# Substitutions in a minibinder against an actinomycete acetyltransferase

The target was an acetyltransferase from Actinomycetes.

Target sequence: MAGATPVNTEPAKADPEDVARKVAAAPGLKLPPPPSYDLQPDGRVANYRMQDMGLQRKLRNRIGQVLYNLIVTHIPFHFIRQGFLRLFGATIGGNSCIMLGTTILDIEFLTVGDNTSIGSRCLLDARAGLYIGNDVTIASDVQIIGGGHDVNHPDFLPVPIPTVVSDYAWIASRAMVLPSLIGRGGVVAAQAVVTKDIGTCEIVGGVPAKVIGKRDPEALKYTGGYRPLFC

Starting binder sequence: MEEIKEILNRLTPEQRREALNIILYFIRFFLINPSKFGGDPEELKRRIREIFIKYDFGGDQFTLLDLVMEEIDNQEVFDELYKYL

Backbone model:
């Protein structure tokens, strides 16, 4: 009999059915190669590789990430920042902006759609795949965190869990988004901590975030996008 | 492995990644949690087929599933498959 569970015991499950659902919901989602495991005869895990890919690809990805996060993210022209990100494999649509000081983990597996604004000083963790759709607004200081661990597995295995932020979502300042699917038009209130999927047009807030309202789906007809110079 | 490569080359890069990622995530999950499918690779295959049906995958992707499942214990095949991701 397990003891008390500290937070929600039902975060988005780190299982292959969750991955399949997110792949289907977001055709532009780019997933890294699945982890591979070296098993001992007793079934325990001797070693694992999270993104089992060739050394040259890993090195390129790491160099691009370091250069972006230390230098390029501070260049005050969005077309230079986003040109660099595209060069290192990110997909970024038209009329979109990732503002100054936002850092990205694993540029290759980041997809951002059209007309999407991502504020300053965010963390975009794409190490398990991160898809951000069209007409999305992400405010400043938002953390989108990838992955996790199976806390009940005897080897404490890391589990790559992709994140999908669907079209027209709005994530307010200082929110933290754990791996989840944020449905079309979903809203995350400031400083909320998202631990579960968010349905279409649901408004969530708090720690852990819970539904506090609903958005009018007929309002989802605007065109987003905000690309200021010197930001 | 030649048949698998022929199928992979007929798929678009997107179709390839979608099918392989789902197949490989299910297989890797099975290897570390075999009781989830009663320890039965045929139940694993059936569950993946249900996913492919639900999300309207194409015939070549179903054939890929069949061929990869025949090689479930063959690490050399998996090493080669990872190069397509």
């Amino acid at each position: 009999m397990a003891g008390a569970t500290p937070v929600n015991t039902e975060p988005a499950k780190a299982d292959p059915e969750d991955v399949a659902r997110k792949v289907a919901a977001a055709p532009g989602l780019k997933l890294p190669p699945p982890p591979s495991y070296d098993l001992q005869p007793d079934g325990r895990v001797a070693n694992y590789r999270m993104q089992d890919m060739g050394l040259q690809r890993k090195l390129r990805n790491r160099i691009g990430q370091v250069l972006y996060n230390l230098i390029v993210t501070h260049i005050p022209f969005h077309f230079i920042r986003q040109g660099f990100l595209r060069l290192f494999g990110a997909t970024i649509g038209g009329n979109s902006c990732i503002m100054l000081g936002t850092t990205i983990l694993d540029i290759e597996f980041l997809t951002v759609g059209d007309n999407t604004s991502i504020g300053s000083r965010c963390l975009l963790d794409a190490r398990a795949g991160l898809y951000i759709g069209n007409d999305v607004t992400i405010a400043s200081d938002v953390q989108i965190i990838g992955g996790g661990h199976d806390v009940n597995h005897p080897d404490f295995l890391p589990v790559p869990i992709p994140t999908v932020v669907s079209d027209y979502a709005w994530i307010a300042s200082r929110a933290m988004v754990l791996p989840s699917l944020i449905g079309r038009g979903g809203v995350v209130a400031a400083q909320a901590v998202v631990t579960k999927d968010i349905g279409t047009c649901e408004i969530v807030g708090g720690v852990p975030a819970k539904v506090i309202g609903k958005r009018d789906p007929e309002a989802l007809k605007y065109t987003g996008g905000y690309r200021p110079l010197f930001c | 492995m030649e048949e698998i490569k022929e199928i992979l080359n007929r798929l678009t890069p997107e179709q390839r990644r979608e099918a392989l990622n789902i197949i490989l995530y299910f297989i890797r999950f099975f290897l570390i949690n075999p009781s989830k499918f009663g320890g039965d690779p045929e139940e694993l295959k059936r569950r993946i087929r249900e996913i492919f049906i639900k999300y309207d995958f194409g015939g070549d992707q179903f054939t890929l599933l069949d061929l990869v499942m025949e090689e479930i214990d063959n690490q050399e095949v998996f090493d080669e498959l990872y190069k397509y991701l």

All structures and binding outcomes described here were computed predictions, not measurements.

## I32L

With I32L, predicted binding went down. Binder I32, in helix 2, had packed against target Y37 and L157, whereas the variant could not be placed reliably. Leucine is similarly hydrophobic, so side-chain shape may have mattered.

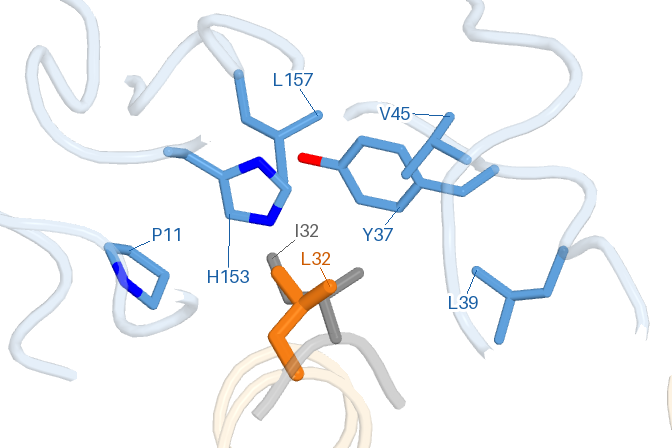
I32L, with the old side chain in gray, the new one in orange and target residues, including Y37 and L157, in blue. Dashes in these pictures mark polar contacts in a single prediction; the text counts only contacts that most of the models share.

## I32T + L85V

The binder was modified through I32T + L85V, and its predicted affinity fell. Besides making position 32 more polar, this shortened the terminal L85, which had touched target P33. No dependable binding mode emerged, and the two effects could not be separated.

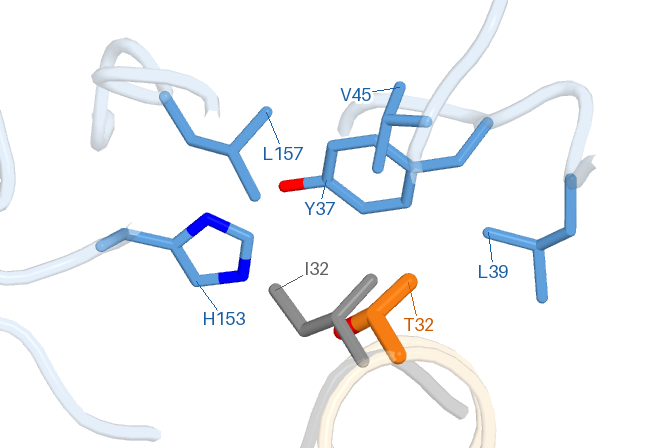
I32T near target Y37 and L157, with the variant superimposed on the earlier design's pose.

## F26L

For modelled binding, F26L was detrimental. Binder F26, in helix 2, had rested on target P16 and E17, and without it the docking became uncertain. Aromatic rings stack well on proline, which leucine probably could not reproduce.

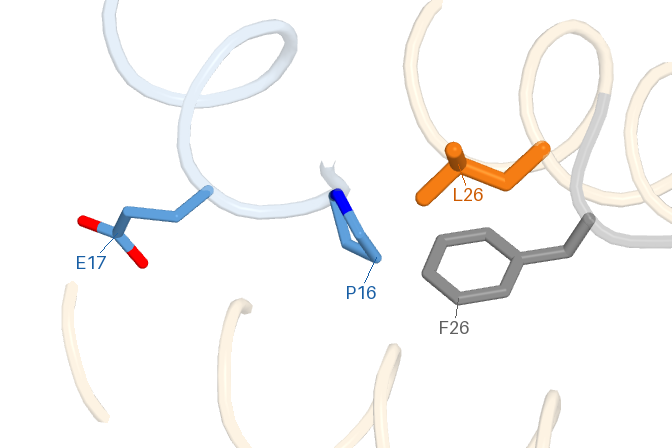
F26L beside target P16 and E17.

## Y82R

Once Y82R was made, the predicted interaction was undermined. Binder Y82, in helix 5, had contacted target P33, P34 and D52 and hydrogen-bonded to the backbone of P34 and P35. The variant had no clear placement, suggesting that the ring helped seat the binder on these prolines.

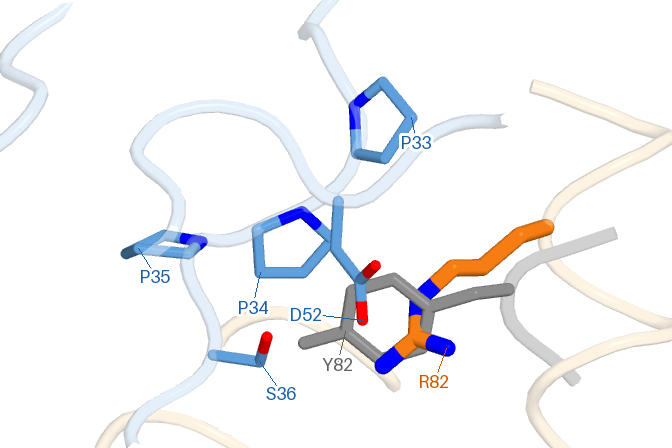
Y82R with target P33, P34, P35 and D52.

## E14D + F26L

Computed binding went down with E14D + F26L, and the complex was poorly defined. Binder E14, in helix 2, had only grazed target P27. Since F26L was unfavorable alone, losing that ring may have been explanation enough.

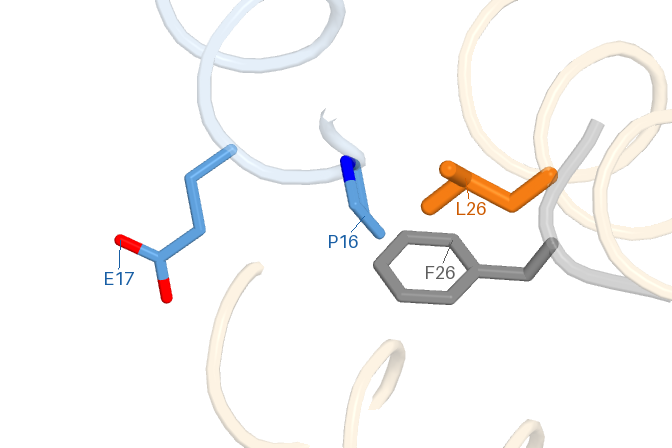
F26L from the paired variant, with target P16 and E17.

## F29G

F29G lowered the binder's expected affinity. The ring of binder F29 had covered target D15 and P16, and the variant found no reliable position. Glycine removed that packing surface and may also have loosened helix 2.

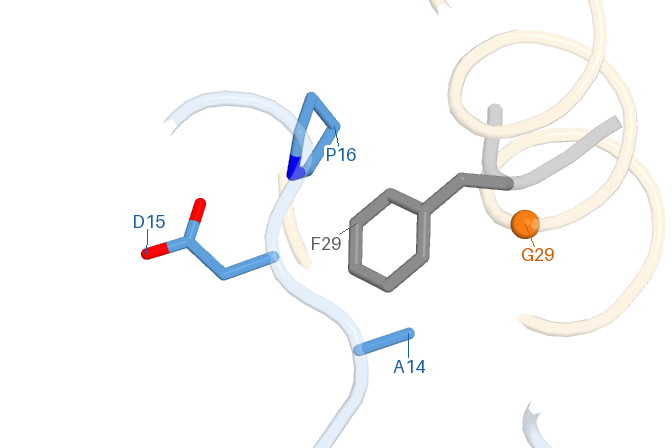
F29G near target A14, D15 and P16.

## R28W

For predicted binding, R28W was highly beneficial. In helix 2, binder R28 had lain against target S36 and Y37. W28 instead packed against target A14, P34 and P160 and hydrogen-bonded to the P35 backbone, its broad ring plausibly suiting this nonpolar patch.

The binder shifted, bringing its R17 to target K30, its I22 to target V23 and its N21 into a hydrogen bond with the target L29 backbone. Some contacts lapsed, including that of binder I32 with target L157. This variant replaced the start as the working design.

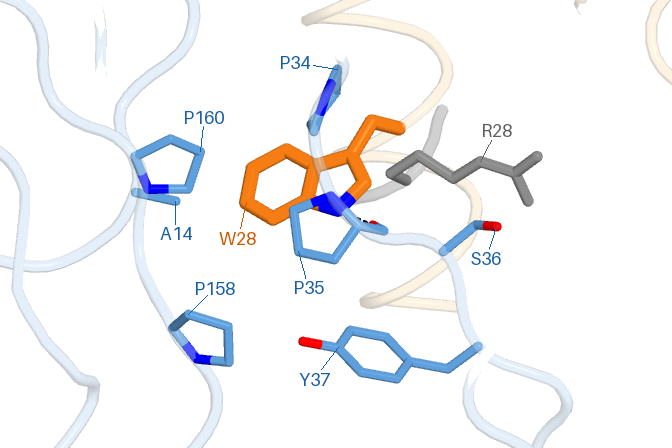
R28W among target A14, P34, P35, Y37 and P160.

## D79N

After D79N, the modelled interaction remained about as strong as in the working design. Binder D79, in helix 5, had skimmed target Q51 and D52. N79 packed against D52, while binder Y55 lost target R21. The charge appeared to matter little, and the substitution was not kept.

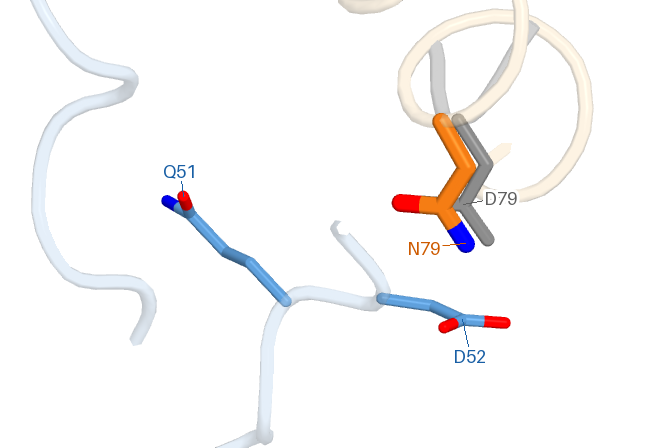
D79N beside target Q51 and D52.

## Y82R again

When Y82R was added to the working design, predicted binding went down sharply. Here binder Y82 had contacted target P32, P33 and M53 and hydrogen-bonded to the L31 backbone. R82 bonded to the backbone of target P34 and P35 instead, but the binder moved and its N21 and Y25 lost hydrogen bonds. Arginine again seemed a poor replacement for the ring.

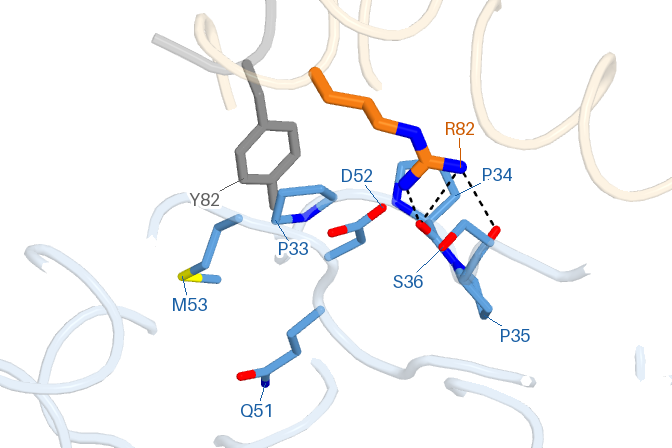
Y82R with target P33, P34, P35, S36 and M53.

## E18Q + I51A

Through E18Q + I51A, the binder's computed affinity rose. In helix 2, Q18 retained the packing of E18 against target V23 and P27 and added a hydrogen bond to the V23 backbone, which an amide can donate and a carboxylate cannot. Binder position 51, in helix 3, had marginal contact before and after. Elsewhere, binder L24 gained target P34 and binder N21 lost its bond to target L29. Neither substitution was tested alone, and both were carried forward.

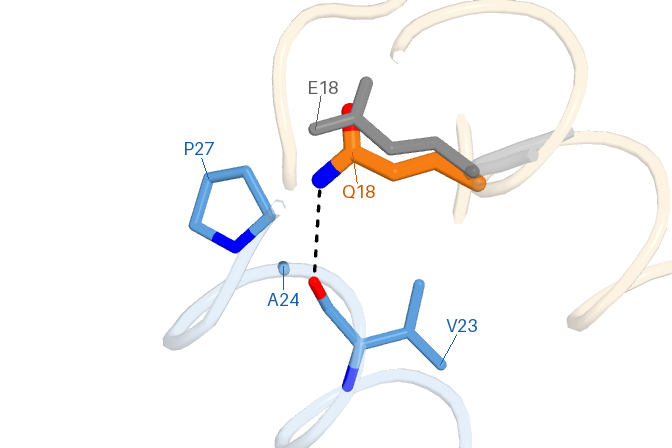
E18Q near target V23, A24 and P27.

## Y25M + F29L

For predicted binding, Y25M + F29L was severely detrimental. Binder Y25, in helix 2, had touched target V19, L31, P34 and P160 and hydrogen-bonded to the P32 backbone, whereas M25 kept only V19 and P160. Binder L29 retained target A14 and P16 but lost D15 and V159. Removing both rings probably left too little packing, although the share of each was unknown.

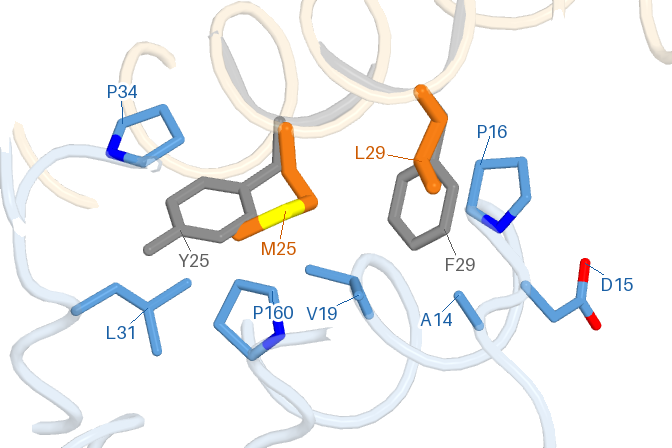
Y25M + F29L with target A14, P16, V19, L31, P34 and P160.

## E14W + N21Y

Once E14W + N21Y was introduced, the modelled interaction weakened. Binder W14 lost the contact that E14 had made with target P27. Further along helix 2, Y21 kept target L31 and exchanged V23 for V19, P33 and P34. Binder R17 and Q18 also lost hold of target P27, suggesting that the added bulk disturbed this end of the helix.

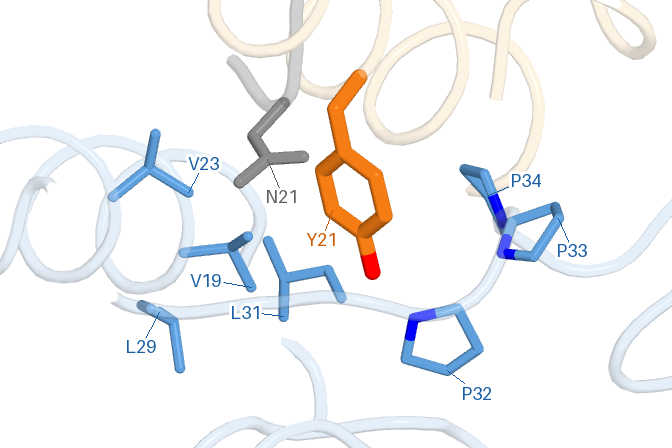
N21Y from the paired variant, with target V19, L31, P33 and P34.

## N21Y

With N21Y alone, predicted binding went down. Binder Y21 kept target V23 and L31 and added P34, but the neighboring binder Y25 lost target L31 and its bond to P32. Crowding between the rings was possible, though the contacts did not establish it.

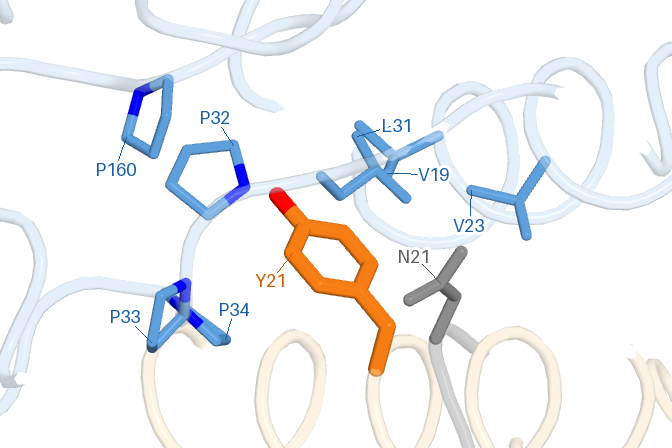
N21Y among target V23, L31 and P34.

## Y25W

The binder was altered through Y25W, and its expected affinity fell. W25 preserved the tyrosine's contacts and added target P35, so lost packing did not explain the result. Binder K36 came close to target K13, a possible source of repulsion.

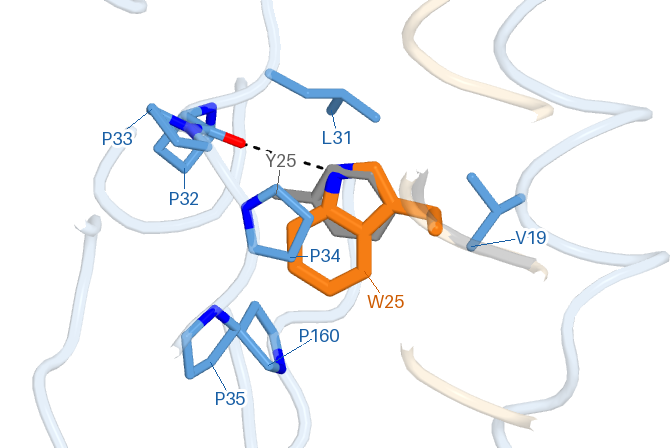
Y25W with target V19, L31, P32, P34, P35 and P160.

## Q18W

Q18W was strongly detrimental to computed binding. Binder W18 still touched target V23 and P27, but its hydrogen bond moved from the V23 backbone to that of P27. Binder Y25 also swapped target L31 and P34 for P16. The large ring may have fitted poorly where the slimmer glutamate and glutamine had been accommodated.

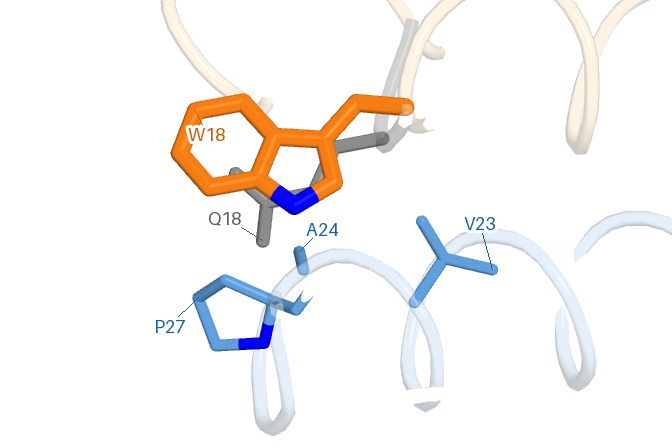
Q18W beside target V23, A24 and P27.

## L31F

Once L31F was made in the binder, the predicted interaction was essentially unchanged. Both side chains at this helix 2 position only brushed target L39, apparently leaving the ring little to engage. Leucine was retained.

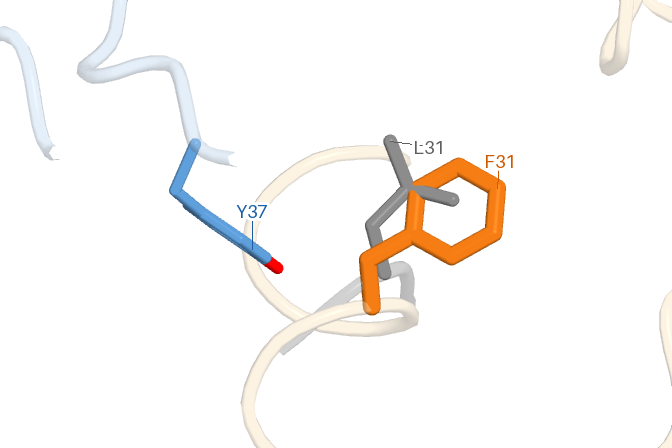
Binder L31F with target Y37.

## N21D

With N21D, predicted binding went up. Binder N21 had packed against target V23 and L31, whereas D21 kept L31 and hydrogen-bonded to its backbone. Binder R17 moved its own hydrogen bond from target P27 to L31, and binder Y25 switched its bond from target P32 to P160. A compact carboxylate is a good acceptor for a backbone NH, which may explain its advantage over asparagine and tyrosine. The substitution was kept.

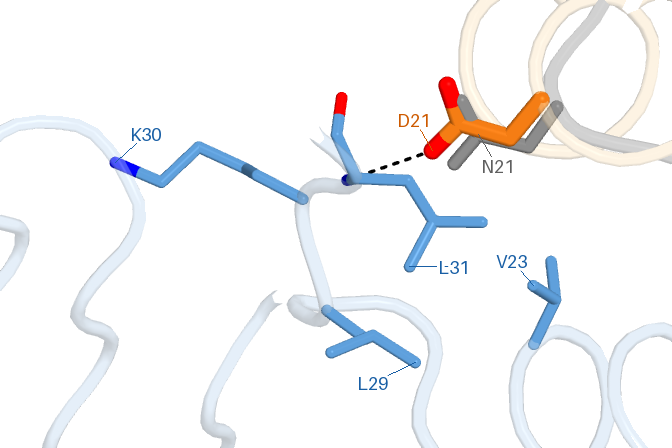
N21D near target V23, L29, K30 and L31.

## The final design and the target's preferences

The best design carried E18Q + N21D + R28W + I51A. It had a confidently modelled interface and was predicted to bind far better than the start.

Final binder sequence: MEEIKEILNRLTPEQRRQALDIILYFIWFFLINPSKFGGDPEELKRRIREAFIKYDFGGDQFTLLDLVMEEIDNQEVFDELYKYL

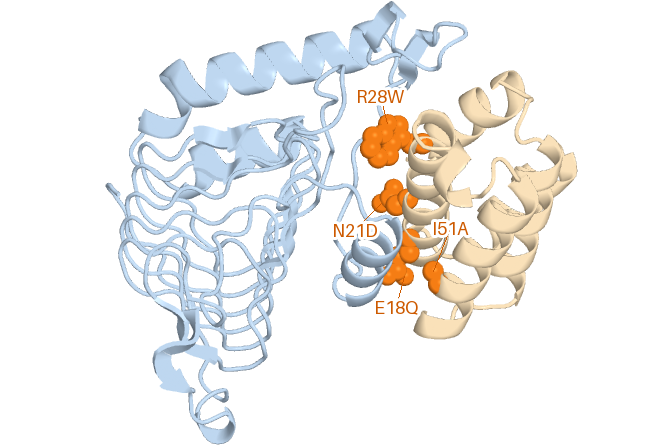
The final complex, with the target in pale blue, the binder in pale orange and side chains that differ from the start as orange spheres.

The predictions favored a binder whose helix 2 presented aromatic rings to the target's proline-rich surface. Tryptophan at binder position 28, spanning target A14, P34 and P160, gave the one large gain. Binder Y25, F26 and F29 gathered around target P16, with binder I32 against target Y37 and L157 and, from helix 5, Y82 against target P33. Binder I22 and Y55 added packing and R47 formed a salt bridge with target E17, but these were never varied.

Near the exposed backbone of target V23 and L31, the predictions favored modest polar side chains: aspartate at binder position 21 and, tested only alongside I51A, glutamine at 18. They disfavored bulky rings at those two positions, tryptophan at 25, leucine at 26 or 32, glycine at 29 and arginine at 82. The substitutions tried at peripheral binder positions 31 and 79 made little predicted difference.